Client: The target is a NIPSNAP domain-containing protein: MPSQLRIYTINRGRLDDFVAAWRAGVSPLRQQFGFRVAGAWVIRERNQFVWILSYDGPQAWEAADAAYYGSPQRAALNPDPAQWIAQINHWFLEPVLFPQT

The starting binder is a nanobody: EVQLVESGGGLVQPGGSLTLSCAASGFTISSFFMAWYRQAPGKKRELVAGVSIGGTPLYMDSVKGRFTISRDNAKNSVYLQMNSLRAEDTAVYYCAALELGEDGKSYWGQGTLVTVSS

Folding the sequences together gives this model.
Amino acid sequence: MPSQLRIYTINRGRLDDFVAAWRAGVSPLRQQFGFRVAGAWVIRERNQFVWILSYDGPQAWEAADAAYYGSPQRAALNPDPAQWIAQINHWFLEPVLFPQT
Amino acid sequence: EVQLVESGGGLVQPGGSLTLSCAASGFTISSFFMAWYRQAPGKKRELVAGVSIGGTPLYMDSVKGRFTISRDNAKNSVYLQMNSLRAEDTAVYYCAALELGEDGKSYWGQGTLVTVSS
Repeated sequence: MPSQLRIYTINRGRLDDFVAAWRAGVSPLRQQFGFRVAGAWVIRERNQFVWILSYDGPQAWEAADAAYYGSPQRAALNPDPAQWIAQINHWFLEPVLFPQT
Repeated sequence: EVQLVESGGGLVQPGGSLTLSCAASGFTISSFFMAWYRQAPGKKRELVAGVSIGGTPLYMDSVKGRFTISRDNAKNSVYLQMNSLRAEDTAVYYCAALELGEDGKSYWGQGTLVTVSS
């Protein structure tokens, strides 16, 4: 099951606004498109939002991702939390240890 | 001015073929995921096919084996070869350029109508 670590550096003073909009819009919409949100955290001292997005559907990751980003629902998010992102870093993860082996 | 302009739509019989073209201007497609979407009357817009920056194509199950997407970065263009067309393929087809990511840019064409009817 492919999983992607995402680390967003958020504009100063906007971290709580980002979290609220992401929680209300992005998270549920990702799940409607077949993604799983494996976890989400903040690093307040760095003004960063950290989350893990997984996909266990029949499509390739890029297809599922394009379906989400190209959807009318994504375009309609208001507020759109992307407006407050200063930087995005992301990587696919390889599992080493799962908590319930 | 940033533009994506689709062409090649029209009326075609079931089992027929069409080639859609998408020409980009004002930006270079080489750094974008390029895709075709379609919207039938009364339905939501849906992904049809995409092609990665590296040229790897992908297709939704409904069109796999019938449609072929390709990109030509030198001509700043993307194509959709549609074969074995069916009535359910009737839709407005949109070309899109996506930077996949939450802060990514997206550009969209105005669409080209494909009608498949007997």

Where do they meet?

Consultant: Mostly along a helical stretch of the target, where small A63, A66, A67 and G70 lie among E62, D65 and Y69. Binder residues F33, L47, L58, L98, L100 and W108 cover it, while Y37 and R45 hydrogen-bond to its backbone. From CDR3, E102 and D103 reach toward the target's strands at Y8 and I88. Numbering is sequential along each chain, without an antibody scheme. All structures and binding effects here are computed, and none is measured.

Client: Binder L100 rests against target D65 and Y69. Any binding penalty from L to Y at position 100?

Consultant: Yes, a large predicted penalty. The mutant has no reliable placement on the target. Tyrosine is longer, stiffer and more polar than leucine, so it may fit poorly against the helix.

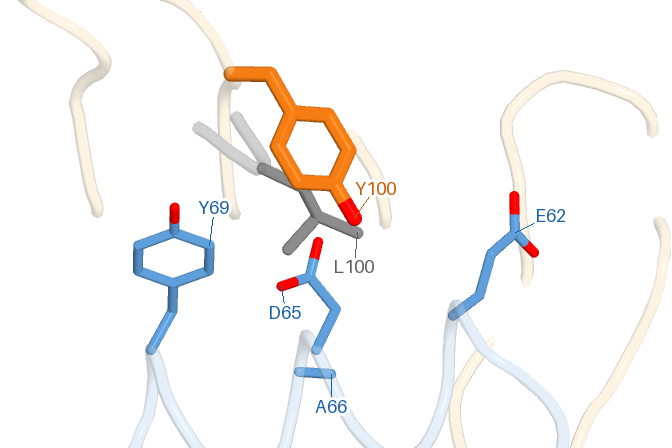
L to Y at position 100, overlaid on the parent's pose, with the old side chain gray, the new one orange, and target E62, D65, A66 and Y69 blue. Here and below, any dashes link polar atoms that lie close in one sampled model; some don't hold up in repeat predictions, and the text doesn't count them.

Client: Binder E102 touches target Y8 and Y69, makes a backbone hydrogen bond to Y69 and forms a salt bridge with R74. How would you describe the impact of E to L at position 102, with L to V at position 100 beside target D65 and Y69?

Consultant: Strongly negative, most likely. No convincing complex emerges. Valine shortens the reach to the helix and leucine cannot make the salt bridge, so either swap could be responsible.

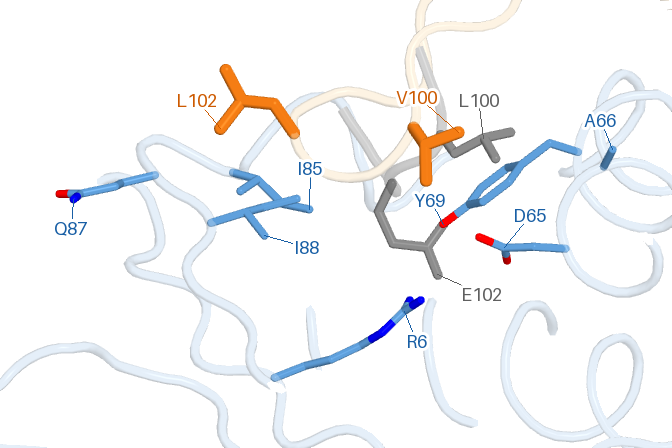
E to L at position 102 and L to V at position 100, overlaid on the parent's pose near target R6, D65, Y69 and I88.

Client: Binder L98 contacts target A66. How does L to T at position 98 look, together with E to R at position 102, the partner of target R74?

Consultant: Poor; predicted binding deteriorates sharply, and the binder's position is uncertain. Arginine might be repelled by R74, and threonine offers less hydrophobic surface, but their effects cannot be separated.

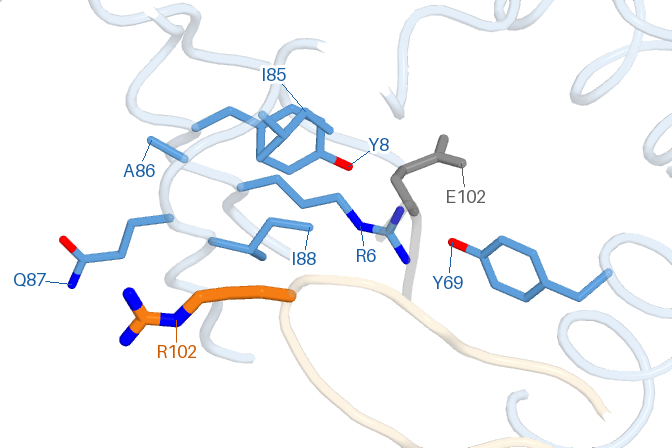
E to R at position 102, overlaid on the parent's pose near target R6, Y8, Y69 and I88.

Client: Binder F33, in CDR1, lies over target E62 and A66. Briefly: F to L at position 33, plus E to L at position 102 by target R74, and binding?

Consultant: The pair is predicted to impair it severely, leaving no dependable pose. Losing the broad aromatic face, the negative charge or both could explain that.

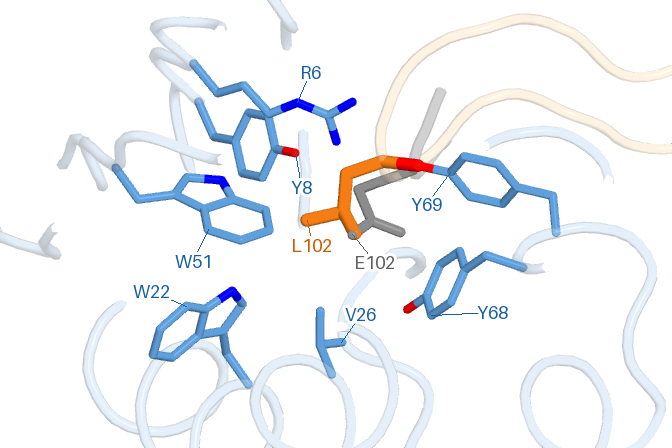
E to L at position 102, with target R6, Y8, W51 and Y69.

Client: Quick question: does L to F at position 98, against target A66, make the binder bind better?

Consultant: No, it is expected to bind far worse, and its contacts cannot be assigned with confidence. The binder probably sits too close to the helix here to accommodate a ring.

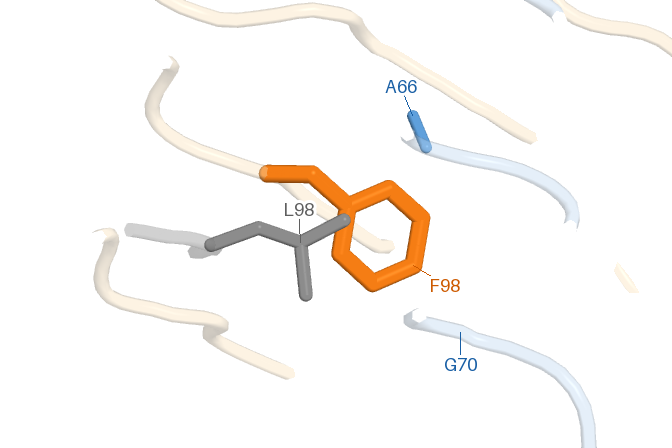
L to F at position 98, with target A66 and G70.

Client: Binder S52, in CDR2, has no consistent contact with the target. Any penalty from S to T at position 52?

Consultant: None; it's a large predicted bonus, and this mutant becomes the parent. T52 now rests against target E62. Threonine keeps the hydroxyl and adds a methyl group, which plausibly fills a small gap beside the glutamate.

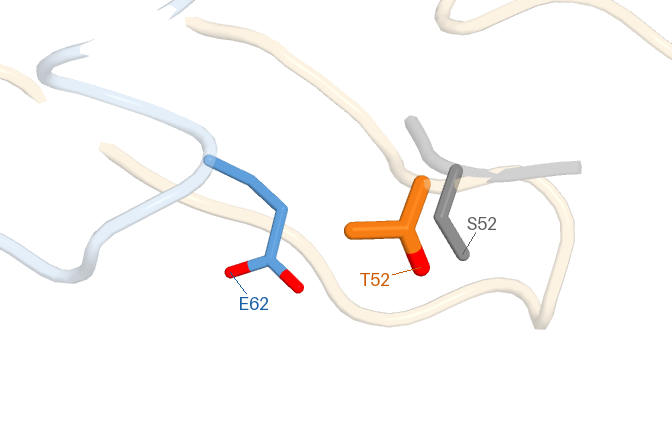
S to T at position 52, with target E62.

Client: With T52 against target E62, how would you describe the impact of T to N at position 52?

Consultant: Negative, most likely. In the model, N52 still touches E62 and adds a hydrogen bond to it. However, binder E102 loses its packing on target Y8 and its hydrogen bonds to Y69, which binder D103 now touches and bonds to instead. The new bonds apparently don't make up for that rearrangement or for threonine's shape.

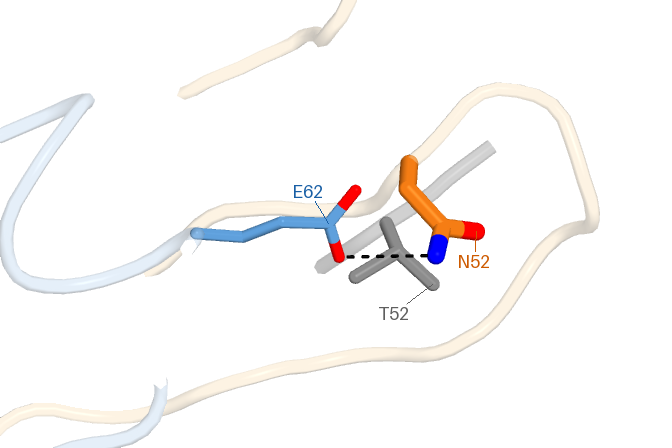
T to N at position 52, with target E62.

Client: In the parent carrying T52, L98 still meets target A66. How does L to F at position 98 look here?

Consultant: Poor again; modelled binding falls steeply, with no trustworthy pose. Getting the same result with either S52 or T52 suggests a local problem, probably crowding by the ring.

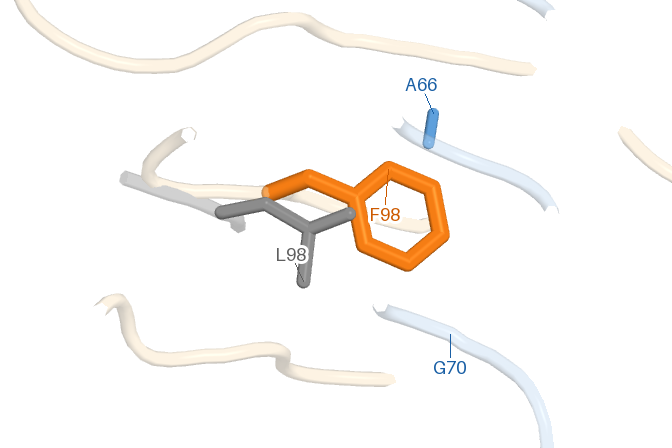
L to F at position 98, with target A66 and G70.

Client: Briefly: T to I at position 52, the contact with target E62, and binding?

Consultant: It impairs predicted binding greatly, and the binder finds no clear placement. Isoleucine is branched like threonine but is larger and lacks the hydroxyl. Taken with serine and asparagine, this suggests the spot suits a side chain that is small, branched and polar all at once.

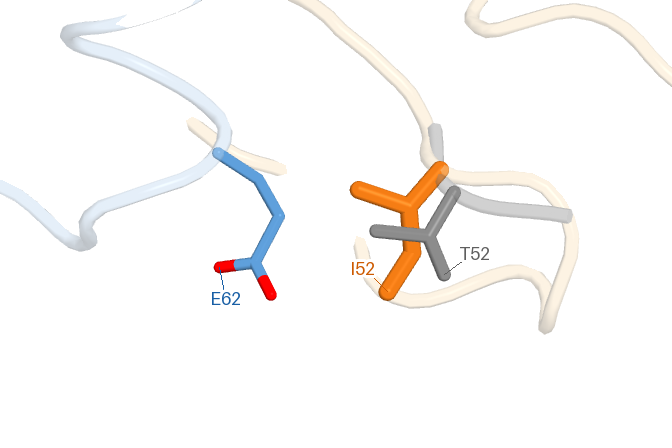
T to I at position 52, with target E62.

Client: Binder D103 leans on target I88. Does D to Y at position 103 make it bind better?

Consultant: No, it is predicted to bind worse. Y103 packs against target I85 and I88 and hydrogen-bonds to the backbone of I85 and A86. Meanwhile, binder K44 leaves target P72, binder L100 leaves target D65, and binder E102 loses its backbone bond to target Y69. Seating the ring may pull the rest of the interface out of position.

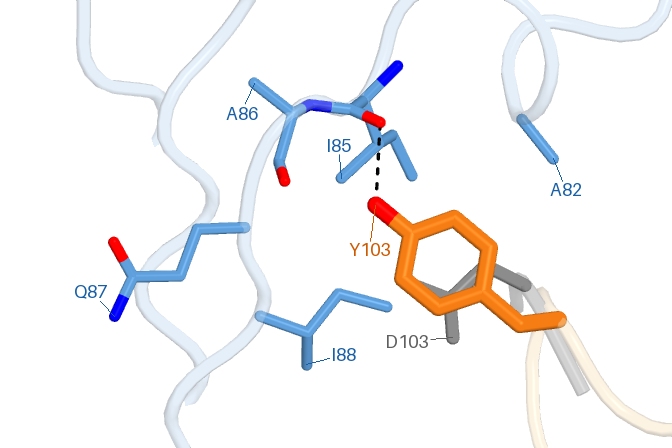
D to Y at position 103, with target I85, A86 and I88.

Client: In this parent, E102 forms salt bridges with target R6, R30 and R74, touches Y8, Y69 and I85, and hydrogen-bonds to Y69. Any penalty from E to A at position 102?

Consultant: Yes, a predicted penalty. A102 only grazes target Y69 and I88. This swap isolates the glutamate, whose value likely comes from carrying a negative charge out to a cluster of arginines.

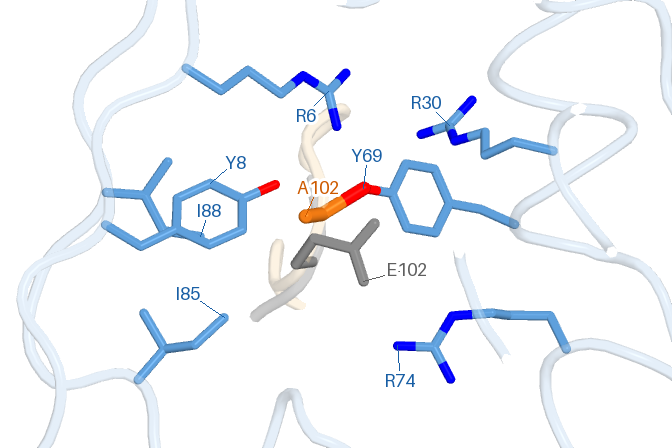
E to A at position 102, with target R6, Y8, R30, Y69 and R74.

Client: The parent's L98 touches target A66, and its L100 spans E62, D65, A66 and Y69. What is the impact of L to I at position 98 with L to F at position 100?

Consultant: Strongly negative, the predictions say. I98 makes no lasting contact, while F100 keeps the same neighbors as leucine. I suspect the ring, given the tyrosine result at position 100, but this pair doesn't isolate it.

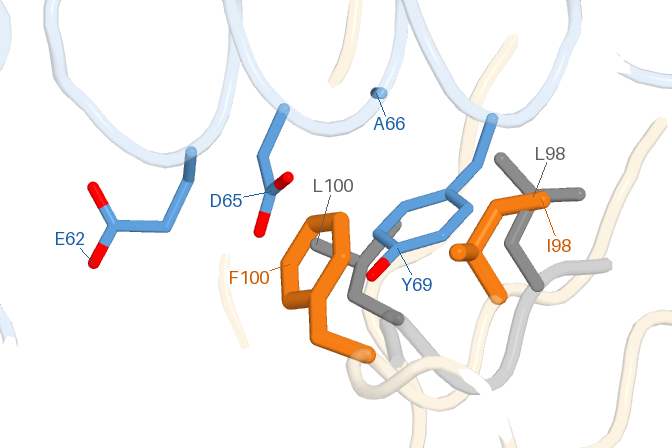
L to F at position 100 and L to I at position 98, with target E62, D65, A66 and Y69.

Client: Binder T52 meets target E62, and binder E102 pairs with the arginines. How does T to N at position 52 look alongside E to M at position 102?

Consultant: Poor; computed binding deteriorates. N52 touches and hydrogen-bonds to E62. M102 has no salt bridges and lies against target I88, which binder D103 no longer contacts. Both swaps may contribute, since asparagine at 52 and removal of the glutamate each do harm alone.

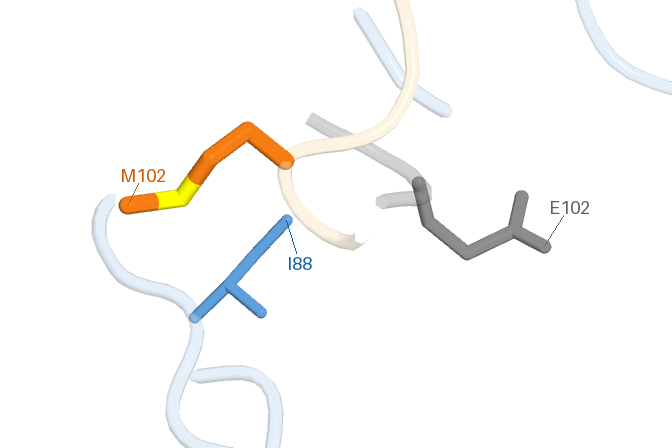
E to M at position 102, with target I88 and the parent overlaid on the mutant's pose.

Client: Binder L98 sits on target A66, and binder G101 just brushes target Y69. Briefly: L to I at position 98 plus G to S at position 101, and binding?

Consultant: Together they improve predicted binding, so both join T52 in the parent. I98 lightly touches target Y69 and G70, and S101 skims Y69 and I88. Binder E102 gains a hydrogen bond to target Y8 while giving up packing and a hydrogen bond with Y69. Serine is less flexible than glycine and may steady CDR3, though neither swap can take sole credit.

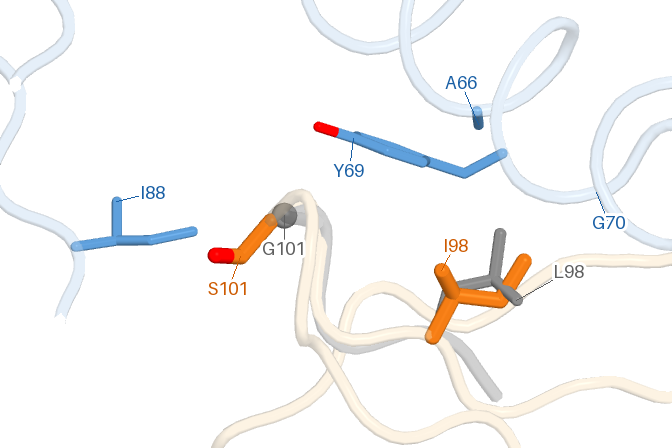
L to I at position 98 and G to S at position 101, with target A66, Y69, G70 and I88.

Client: S101 skims target Y69 and I88, and binder D103 rests on I88. Does S to L at position 101 with D to F at position 103 give better binding?

Consultant: No, expected binding is far worse, with no credible arrangement of the complex. Two bulky hydrophobic side chains may crowd the area around I88, or one alone may be enough.

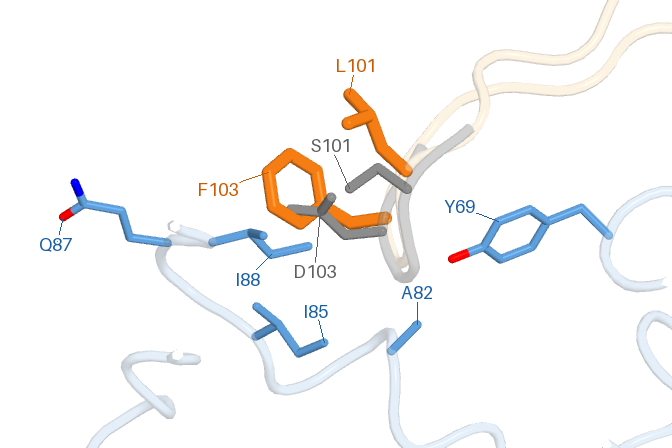
D to F at position 103 and S to L at position 101, with target Y69, I85 and I88.

Client: Binder L100 still covers target E62, D65, A66 and Y69. Any penalty from L to Y at position 100 in this parent?

Consultant: Yes, a heavy predicted penalty, and again the pose is unresolved. The neighboring swaps seem to have made no room for an aromatic ring.

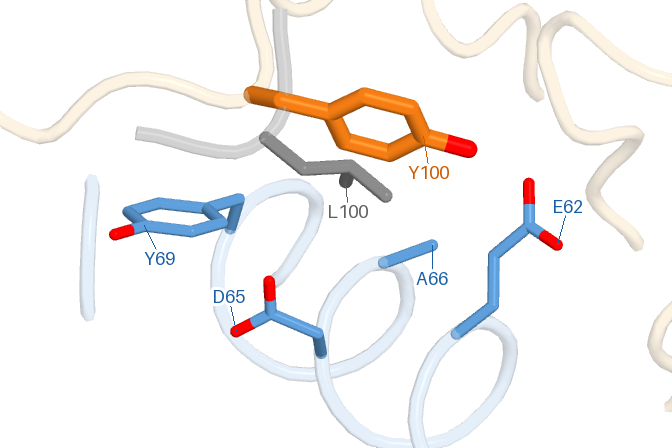
L to Y at position 100, with target E62, D65, A66 and Y69.

Client: How would you describe the impact of S to P at position 101, where serine brushes target Y69 and I88?

Consultant: Very negative, most likely. The prediction settles on no clear complex. Proline restricts the backbone and removes its amide hydrogen, which may force a loop shape that misplaces binder L100 and E102.

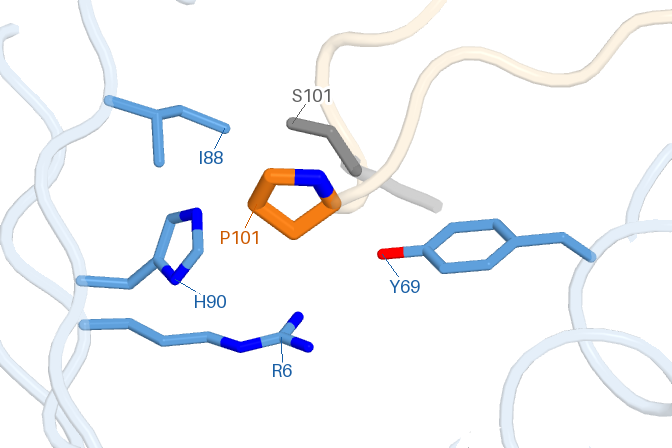
S to P at position 101, with target R6, Y69, I88 and H90.

Client: How does L to S at position 100 look, given leucine's contacts with target E62, D65, A66 and Y69?

Consultant: Poor; modelled binding deteriorates greatly. S100 reaches only Y69. Binder L47 also loses target A66, although binder E102 regains a hydrogen bond to Y69. Serine probably leaves a gap, so this position seems to need leucine's bulk as well as its shape.

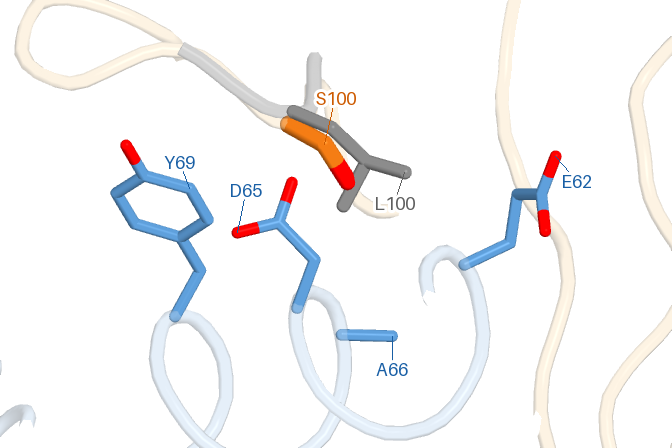
L to S at position 100, with target E62, D65, A66 and Y69.

Client: Briefly: S to T at position 101, at that light contact with target Y69 and I88, and binding?

Consultant: It improves predicted binding, and the swap is kept. T101 grazes target H90 as well as Y69 and I88. Such faint contacts hardly explain the gain. A small branched side chain may steady the loop in a shape that proline doesn't allow.

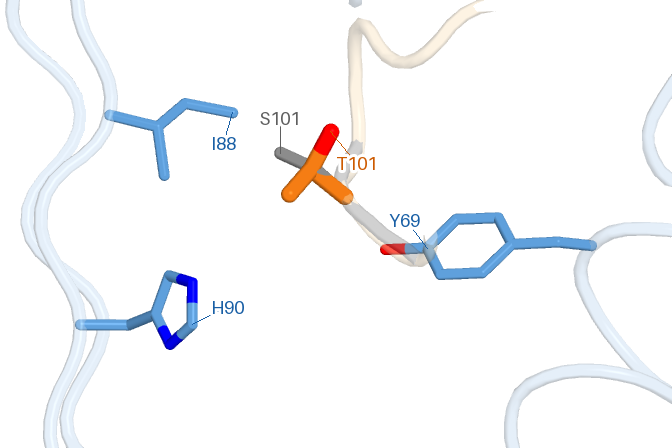
S to T at position 101, with target Y69, I88 and H90.

Client: Which design ranks best overall?

Consultant: The one carrying S to T at position 52, L to I at position 98 and G to T at position 101. It is predicted to bind far better than the start, with a confidently modelled interface. Its sequence is: EVQLVESGGGLVQPGGSLTLSCAASGFTISSFFMAWYRQAPGKKRELVAGVTIGGTPLYMDSVKGRFTISRDNAKNSVYLQMNSLRAEDTAVYYCAAIELTEDGKSYWGQGTLVTVSS

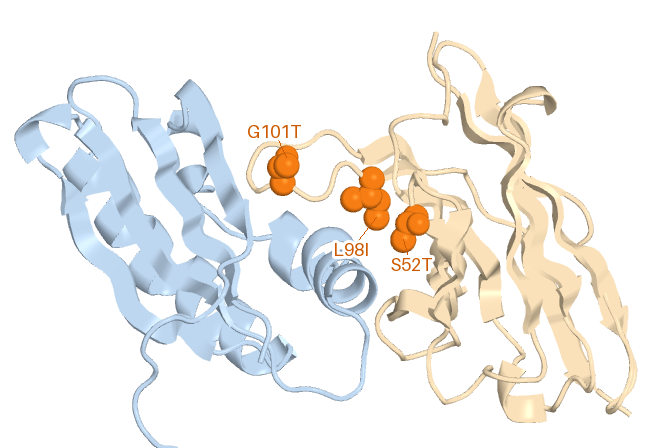
The whole final complex, with the target pale blue, the binder pale orange and the side chains that differ from the start as orange spheres.

Client: So what does this target want from a binder?

Consultant: The predictions favor close packing over the helix and a negative charge beside the arginines. On the binder, that means leucine at 100 against target E62, D65, A66 and Y69, and glutamate at 102 for target R6, R74 and Y8. They favor small, branched, polar threonine at both 52 and 101. Position 98 accepts leucine or isoleucine, and 103 does better with aspartate than tyrosine.

Binder F33, L47, L58 and W108 supply further packing, K44 and M60 touch target Q73 and Q59, and Y37 and R45 bond to the target's backbone. None of these is varied alone, so their preferences remain open.

The predictions argue against aromatic rings at 98 or 100, serine at 100, isoleucine or asparagine at 52, proline at 101, and removing the charge at 102. They also favor preserving the contacts of L100 and E102 over adding hydrogen bonds elsewhere at their expense.